A mostly helical surface with greasy side chains set among charged ones poses a chemical problem: a binder must cover the nonpolar atoms without leaving the polar ones cut off from both water and a partner. The surface here belonged to an HTH arsR-type domain-containing protein from Desulfitibacter. Nobody measured binding, and every structure and effect described came from computational prediction.

Target: MNDLSRIKELEQVFKALSDVTRLKIVEMVSEKEMCVYDIFQKLNISQPAVSHHLKILKQAGLIVGRKKGKWVLYSINDNKRDFLKLIEWYQDNQELKTLSS

Starting minibinder, 94 residues: SEEEEFLLRIVVAALVALKQGIPEAHKALYAALEALARGDLEEVERYLERAIRIVRRADERARRGRYSERARRKIRNLLENLREIRRELRRMRR

Co-folded model of the target and the binder:
């Protein structure tokens, strides 16, 4: 794999996060597992619209669904958890400019 | 890696711009990421400069407008971070 493949992967994740509603969904499911009903109750948009956003996030590998009885519970994909924590940390601490230097 | 950190800083800046309601800056930073994927650092700098101009104007509006103090701080921090990204990019191009 070359550097362009890695950048392309990050770009795909970024595209999925480039929507205000999808950012909110990621924040919500990073706190706890949620079913589609829980999510749409908090977002005040239609359930088909929520399902569309969840599909995009799932296809980008940001969230996973776990079946529990009749329900699908959505949560952060563990493979992406550290990446999402780093983004959240950067968003909250933008004054910390170059920690690696 | 240093390249991954540089990319991540631009990604974070773009997402902050979107969250703070500055979609023109988000669009410019999105284009910068696409240019970076092509290895075209000259274009990355051009789009980054555009984003800086847009966010500077948003910072000026936030000082005069009805923004919360928290929102004003986030816009100011975004502007400072974009200027640092520009300094990093210029160092990479030398």

The starting design had no dependable predicted position on the target. Each candidate carried replacements in the binder and was compared with the parent, the best design up to that point.

## Candidate 1

Carrying L7A+V12A+Y30F, the binder was predicted to attach more firmly, and this became the parent. A defined complex emerged. In binder helix 1, A7 grazed target I7 and L10, while A12 lay against target Y90. In helix 2, F30 rested on target F14 and K15. The smaller side chains may have let helix 1 approach closely, though no single replacement could take the credit.

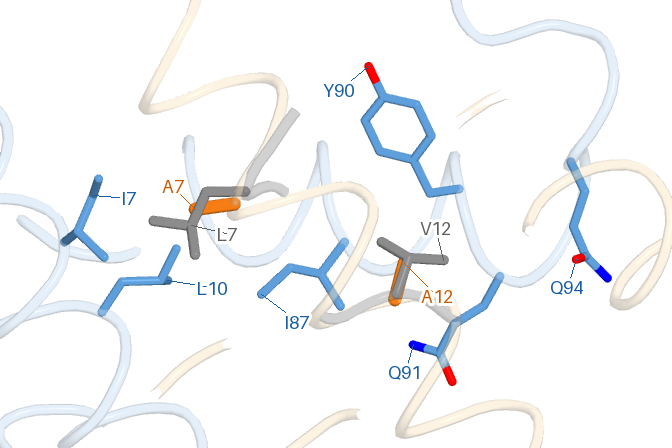
V12A and L7A near target I7, L10 and Y90, with old side chains gray, new ones orange and target residues blue. In every panel, a dashed line is a polar contact in that particular model; some don't hold up in repeat predictions, and the text doesn't count them.

## Candidate 2

After E4Q+E5Y+L36W, the binder showed a loss in predicted affinity. In the parent, binder E4 formed a salt bridge with target R6, E5 hydrogen-bonded to target Y90, and L36 touched target I7. The candidate could not be placed reliably, so removed charges and added bulk both remained possible causes.

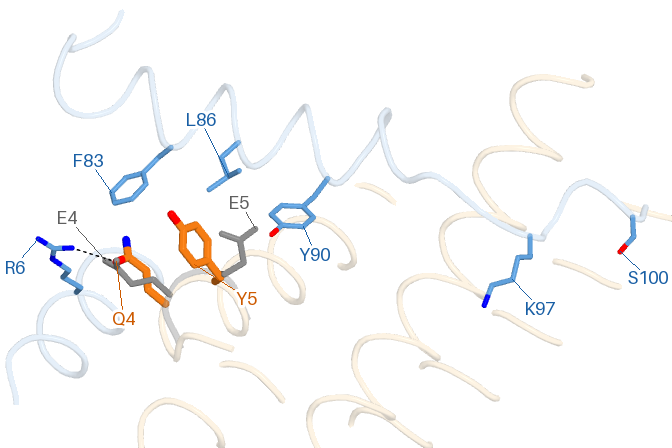
E5Y and E4Q beside target R6 and Y90.

## Candidate 3

For the L18A+F30L+A37Y variant, the computed strength of binding shrank sharply. Binder L18 had covered target S18, D19 and V20, and F30 had covered target F14 and K15. Both lost surface, while a large ring replaced A37, which had only brushed the target's first helix. With no settled complex, these effects could not be separated.

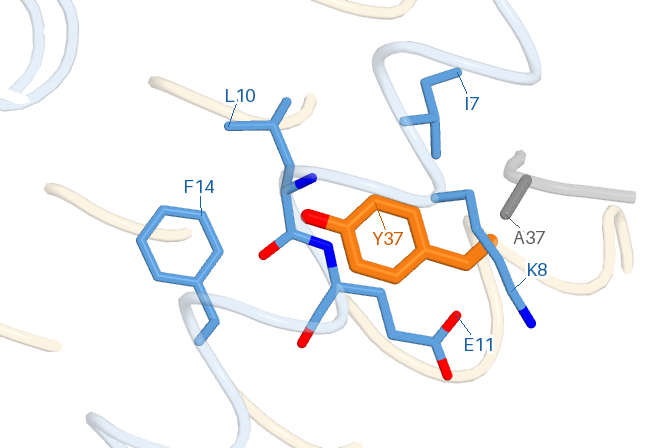
A37Y near target I7, K8 and E11.

## Candidate 4

Carrying E4M+V16Y+L33Y, the design was predicted to be a far stronger binder, and it became the parent. Binder M4 exchanged the salt bridge to target R6 for nonpolar contact with target L10. Y16 kept the valine's contact with target Q91 and reached on to hydrogen-bond with E95. Y33 retained the leucine's contacts with target E11 and F14, adding packing against target I7 and a hydrogen bond to its backbone.

Tyrosine plausibly suited this mixed surface because its ring covers carbon while its hydroxyl satisfies a polar neighbor. Elsewhere, binder A12 gained contact with target I87 and a backbone hydrogen bond to target Q91.

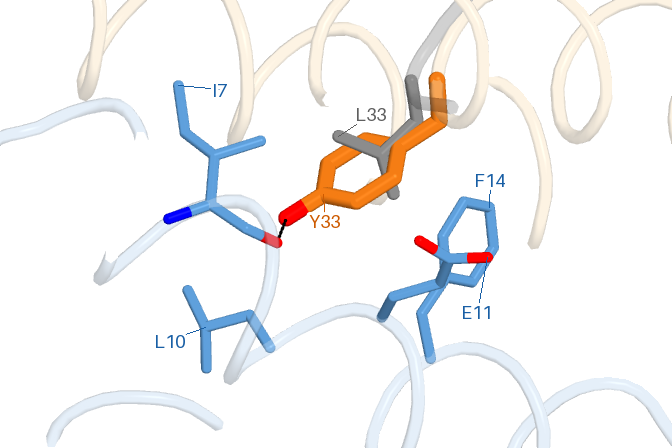
L33Y among target I7, L10, E11 and F14.

## Candidate 5

Once A7V+L8Q+K19R was introduced, the design became a much weaker binder in the model. Binder V7 still touched target I7. L8, however, had lain against target F83 and Y90, whereas Q8 only skimmed the area. R19 kept the lysine's salt bridge to target E27 but lost its hydrogen bond to Q91. Putting a polar amide on an aromatic patch was a likely cost.

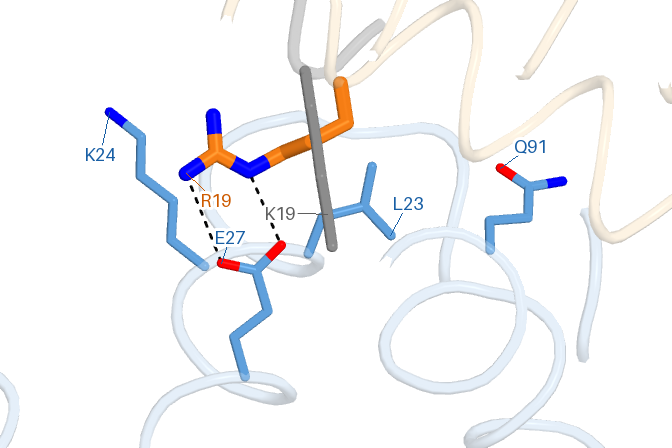
K19R near target L23, K24, E27 and Q91.

## Candidate 6

Carrying E3D+F30G+K74Q, the binder was expected to attach far less firmly. Binder D3 remained beside the like-charged target D3, and Q74 gave up a marginal contact with target E95. G30 hardly reached target F14 and no longer covered K15, and the binder shifted on the target. Glycine both removes packing surface and tends to destabilize helices, making it the leading suspect.

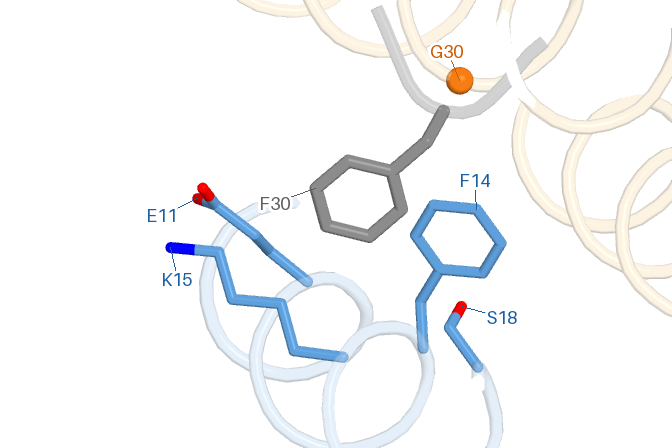
F30G opposite target F14 and K15.

## Candidate 7

After L8I+N77T+N81S, the binder showed a gain in predicted affinity and became the parent. Binder I8 kept target F83 and Y90 and added L86, while binder L15 gained target I87. In helix 4, T77 preserved the hydrogen bond to target T98 and packed against Q94 and E95; S81 stayed on target Q94. Isoleucine's different branching may have fitted the hydrophobic patch better, although it was not tested alone.

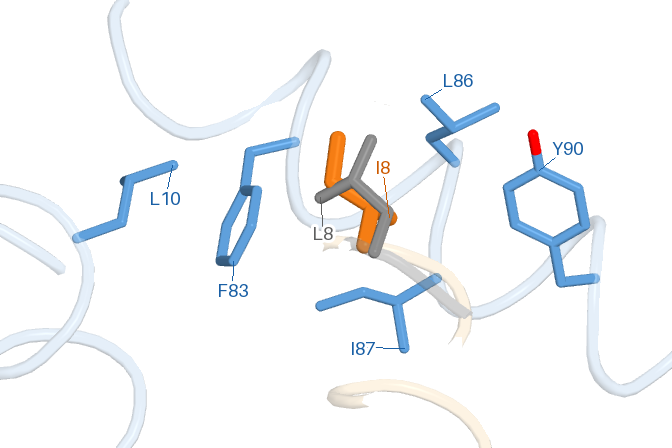
L8I against target F83, L86 and Y90.

## Candidate 8

For the R9M+Y16R+A37I variant, the modelled strength of binding fell. Binder M9 touched target Y90 as arginine had, and I37 added target E11 to its contact with K8. R16 kept target Q91 but lost the tyrosine's packing and hydrogen bond with E95. That loss may have mattered, and an opposite charge did not automatically supply a salt bridge.

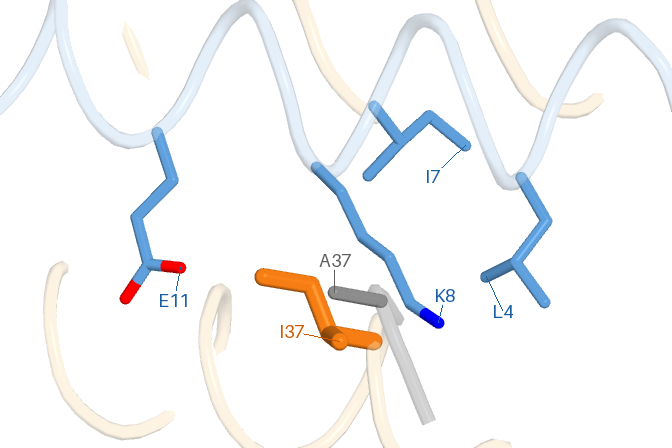
A37I beside target K8 and E11.

## Candidate 9

Carrying E3D+E5R+L15K, the design was probably a weaker binder, according to the prediction. Contacts at binder positions 3 and 5 hardly changed. L15 had nestled among target F14, L17, L23 and I87; K15 kept only L23 and formed a salt bridge with target E88. Hydrogen bonds from binder A12 and K19 to target Q91 also vanished. The new ion pair apparently could not repay the lost hydrophobic packing.

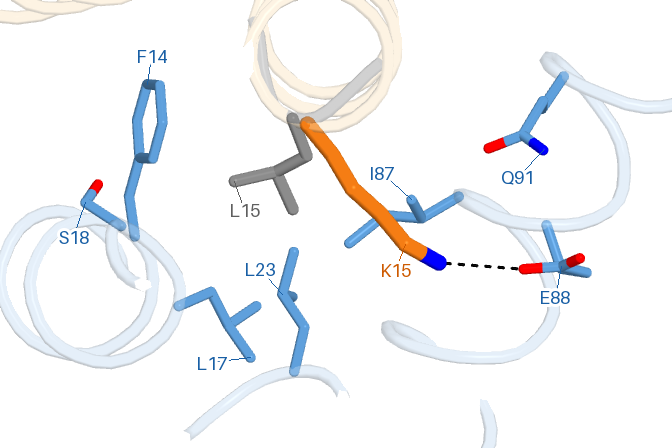
L15K with target F14, L17, L23, I87 and E88.

## Candidate 10

Once E3D+A12L+F30Y was introduced, predicted binding became much weaker. Binder D3 and Y30 kept their predecessors' contacts. L12 reached target L86 and Y90 as well as I87, but its backbone no longer bonded to target Q91. Meanwhile binder I8 lost target L86 and Y90, and R9 lost Y90. The leucine seemed to gain contacts by displacing its neighbors.

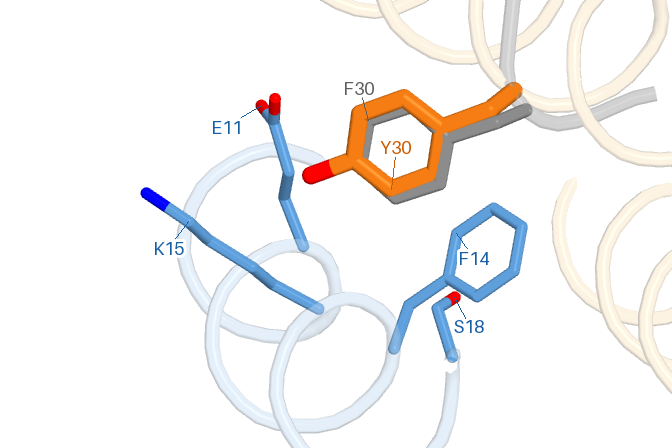
F30Y near target E11, F14 and K15.

## Candidate 11

Carrying R9I+L18I+F30M, the binder was predicted to attach far less firmly. Binder I9 still met target Y90, and M30 still met target F14 and K15. I18 only grazed the target's S18–D19 loop, where leucine had packed, and binder E84 lost its salt bridge to target K97. Poorer shape matching was possible, but these modest changes did not explain so large a drop.

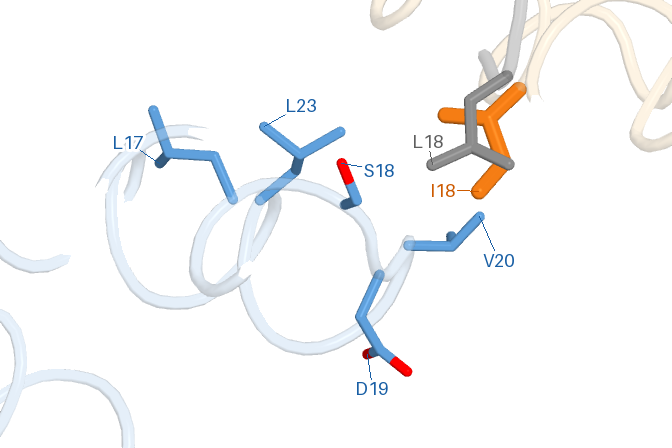
L18I near target S18, D19, V20 and L23.

## Candidate 12

After V11I+A12Y+Y33Q, the binder showed a large loss in computed affinity and had no reliable placement. In the parent, binder V11 fitted against target F14 and I87, with A12 also on I87. Enlarging both may have crowded this area, while Q33 removed the ring that had covered target I7, E11 and F14.

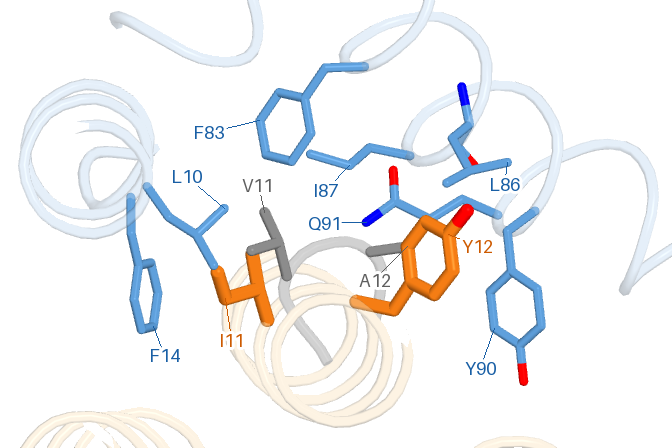
A12Y and V11I near target F14, I87 and Y90.

## Candidate 13

For the M4R+I8V+L18F variant, the expected strength of binding shrank greatly, and the model found no convincing complex. Binder M4 had lain along target R6, I7 and L10, so arginine risked repulsion from R6. V8 offered less carbon to target F83, L86 and Y90, and F18 brought more bulk to the target's loop. Any of these could have contributed.

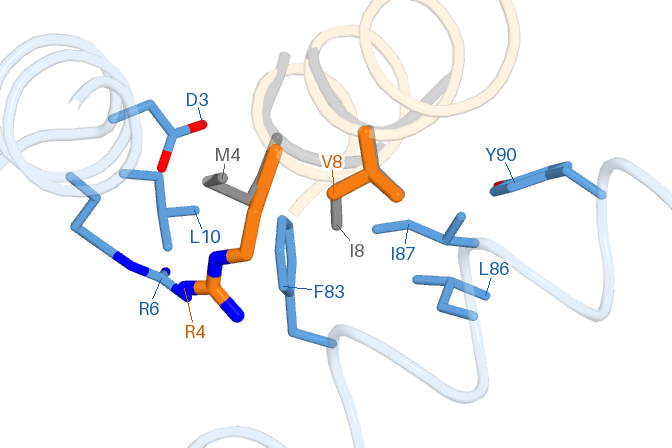
M4R and I8V, laid onto the parent's pose, near target R6, L10, F83 and L86.

## Candidate 14

Carrying R9M+F30Y+E34S, the design was predicted to bind about as well as the parent, which was retained. Binder M9 stayed on target Y90. Y30 kept target F14 and K15 and hydrogen-bonded to E11, while S34 turned a like-charge encounter with target E11 into another hydrogen bond.

These bonds brought no net benefit, perhaps because water already satisfies an exposed carboxylate. The result also suggested that R9M and F30Y were not the main liabilities in candidates 8 and 10, unless E34S compensated here.

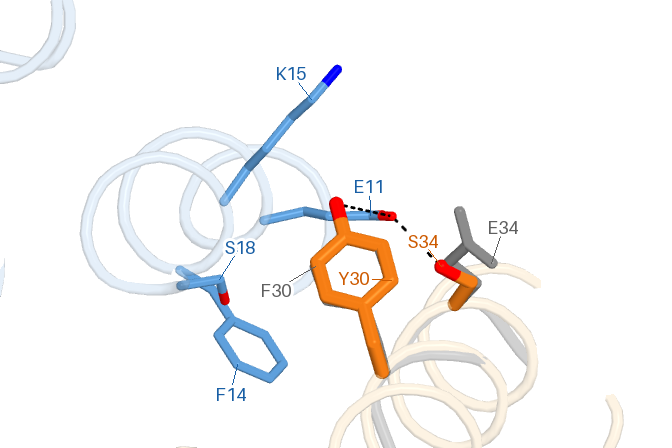
F30Y and E34S beside target E11, F14 and K15.

## Candidate 15

Once R9Y+A12M+R73K was introduced, the design became a far weaker binder in the prediction. Binder Y9 lost hold of target Y90, and K73 traded target L99 for a salt bridge with E95. Like the earlier leucine, M12 spread over target L86, I87 and Y90 and lost the backbone bond to Q91, while binder I8 again lost L86 and Y90. The repetition strengthened the inference that position 12 had little room.

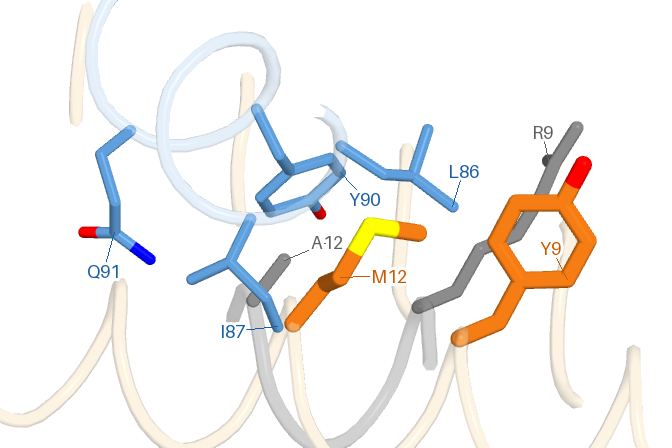
A12M and R9Y near target L86, I87, Y90 and Q91.

## Candidate 16

Carrying M4E+I8F+Y33L, the binder was modelled as attaching much less firmly. Binder E4 recovered its salt bridge to target R6 but gave up methionine's packing on I7 and L10. F8 exchanged target Y90 for I87, and L33 lost both packing and the backbone hydrogen bond at target I7. Two replacements reversed changes from candidate 4, supporting their joint value, though F8 confounded the comparison.

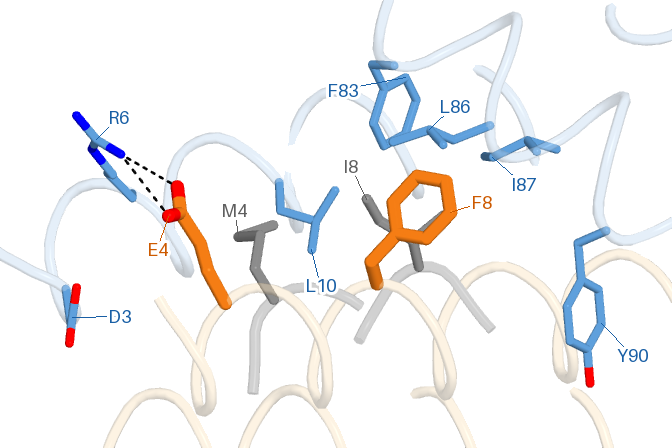
I8F and M4E near target R6, L10, F83, L86 and I87.

## Candidate 17

After V11L+A14W+Y33V, the binder showed a steep loss in predicted affinity, with no trustworthy bound arrangement. Binder V11 and A14 had both rested on target F14, so larger residues may have obstructed that approach. V33 also lacked the hydroxyl with which tyrosine could bond to the backbone of target I7.

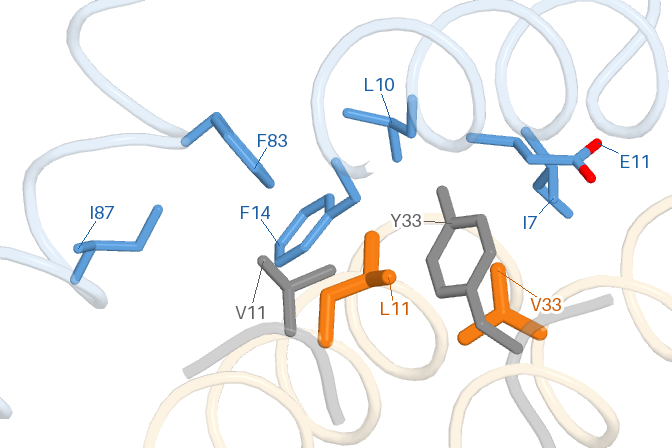
Y33V and V11L near target I7, E11, F14 and I87.

## What the predictions favored

The best design was candidate 7, which accumulated L7A+V12A+Y30F, E4M+V16Y+L33Y and L8I+N77T+N81S. It had a confidently modelled interface and was predicted to bind far better than the start.

Final sequence: SEEMEFAIRIVAAALYALKQGIPEAHKALFAAYEALARGDLEEVERYLERAIRIVRRADERARRGRYSERARRKIRTLLESLREIRRELRRMRR

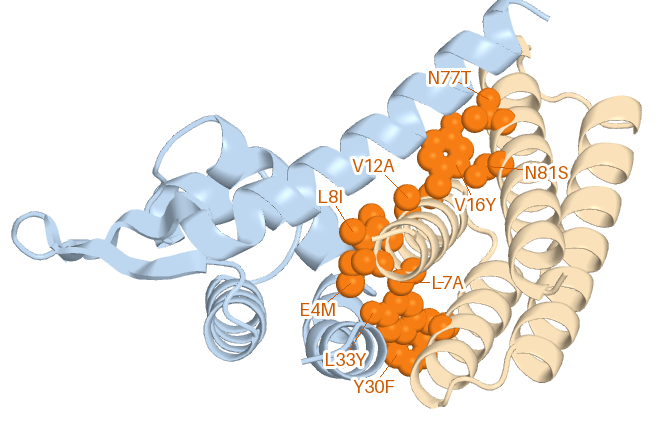
The final complex, with the target pale blue, the binder pale orange and side chains differing from the start as orange spheres.

Because replacements came in groups, each positional preference remained an inference. The predictions favored a nonpolar face on binder helix 1: M4 over target I7 and L10, I8 against target F83, L86 and Y90, and L15 among target F14, L17, L23 and I87. Between them, they favored small residues at binder positions 7, 11, 12 and 14, especially alanine at 12, with L18 covering the target's loop.

Around that core, they favored an aromatic ring at binder position 30 over target F14 and K15, and tyrosines at 16 and 33 that both packed and hydrogen-bonded, to target E95 and the backbone of target I7 respectively. Binder T77 and S81 supplied compact polar contacts near target Q94.

The changes to avoid, on these predictions, were bulk at the close-fitting positions, polar or charged side chains at binder positions 4, 8 and 15, and removal of the rings at 16, 30 and 33, even when a salt bridge came in exchange.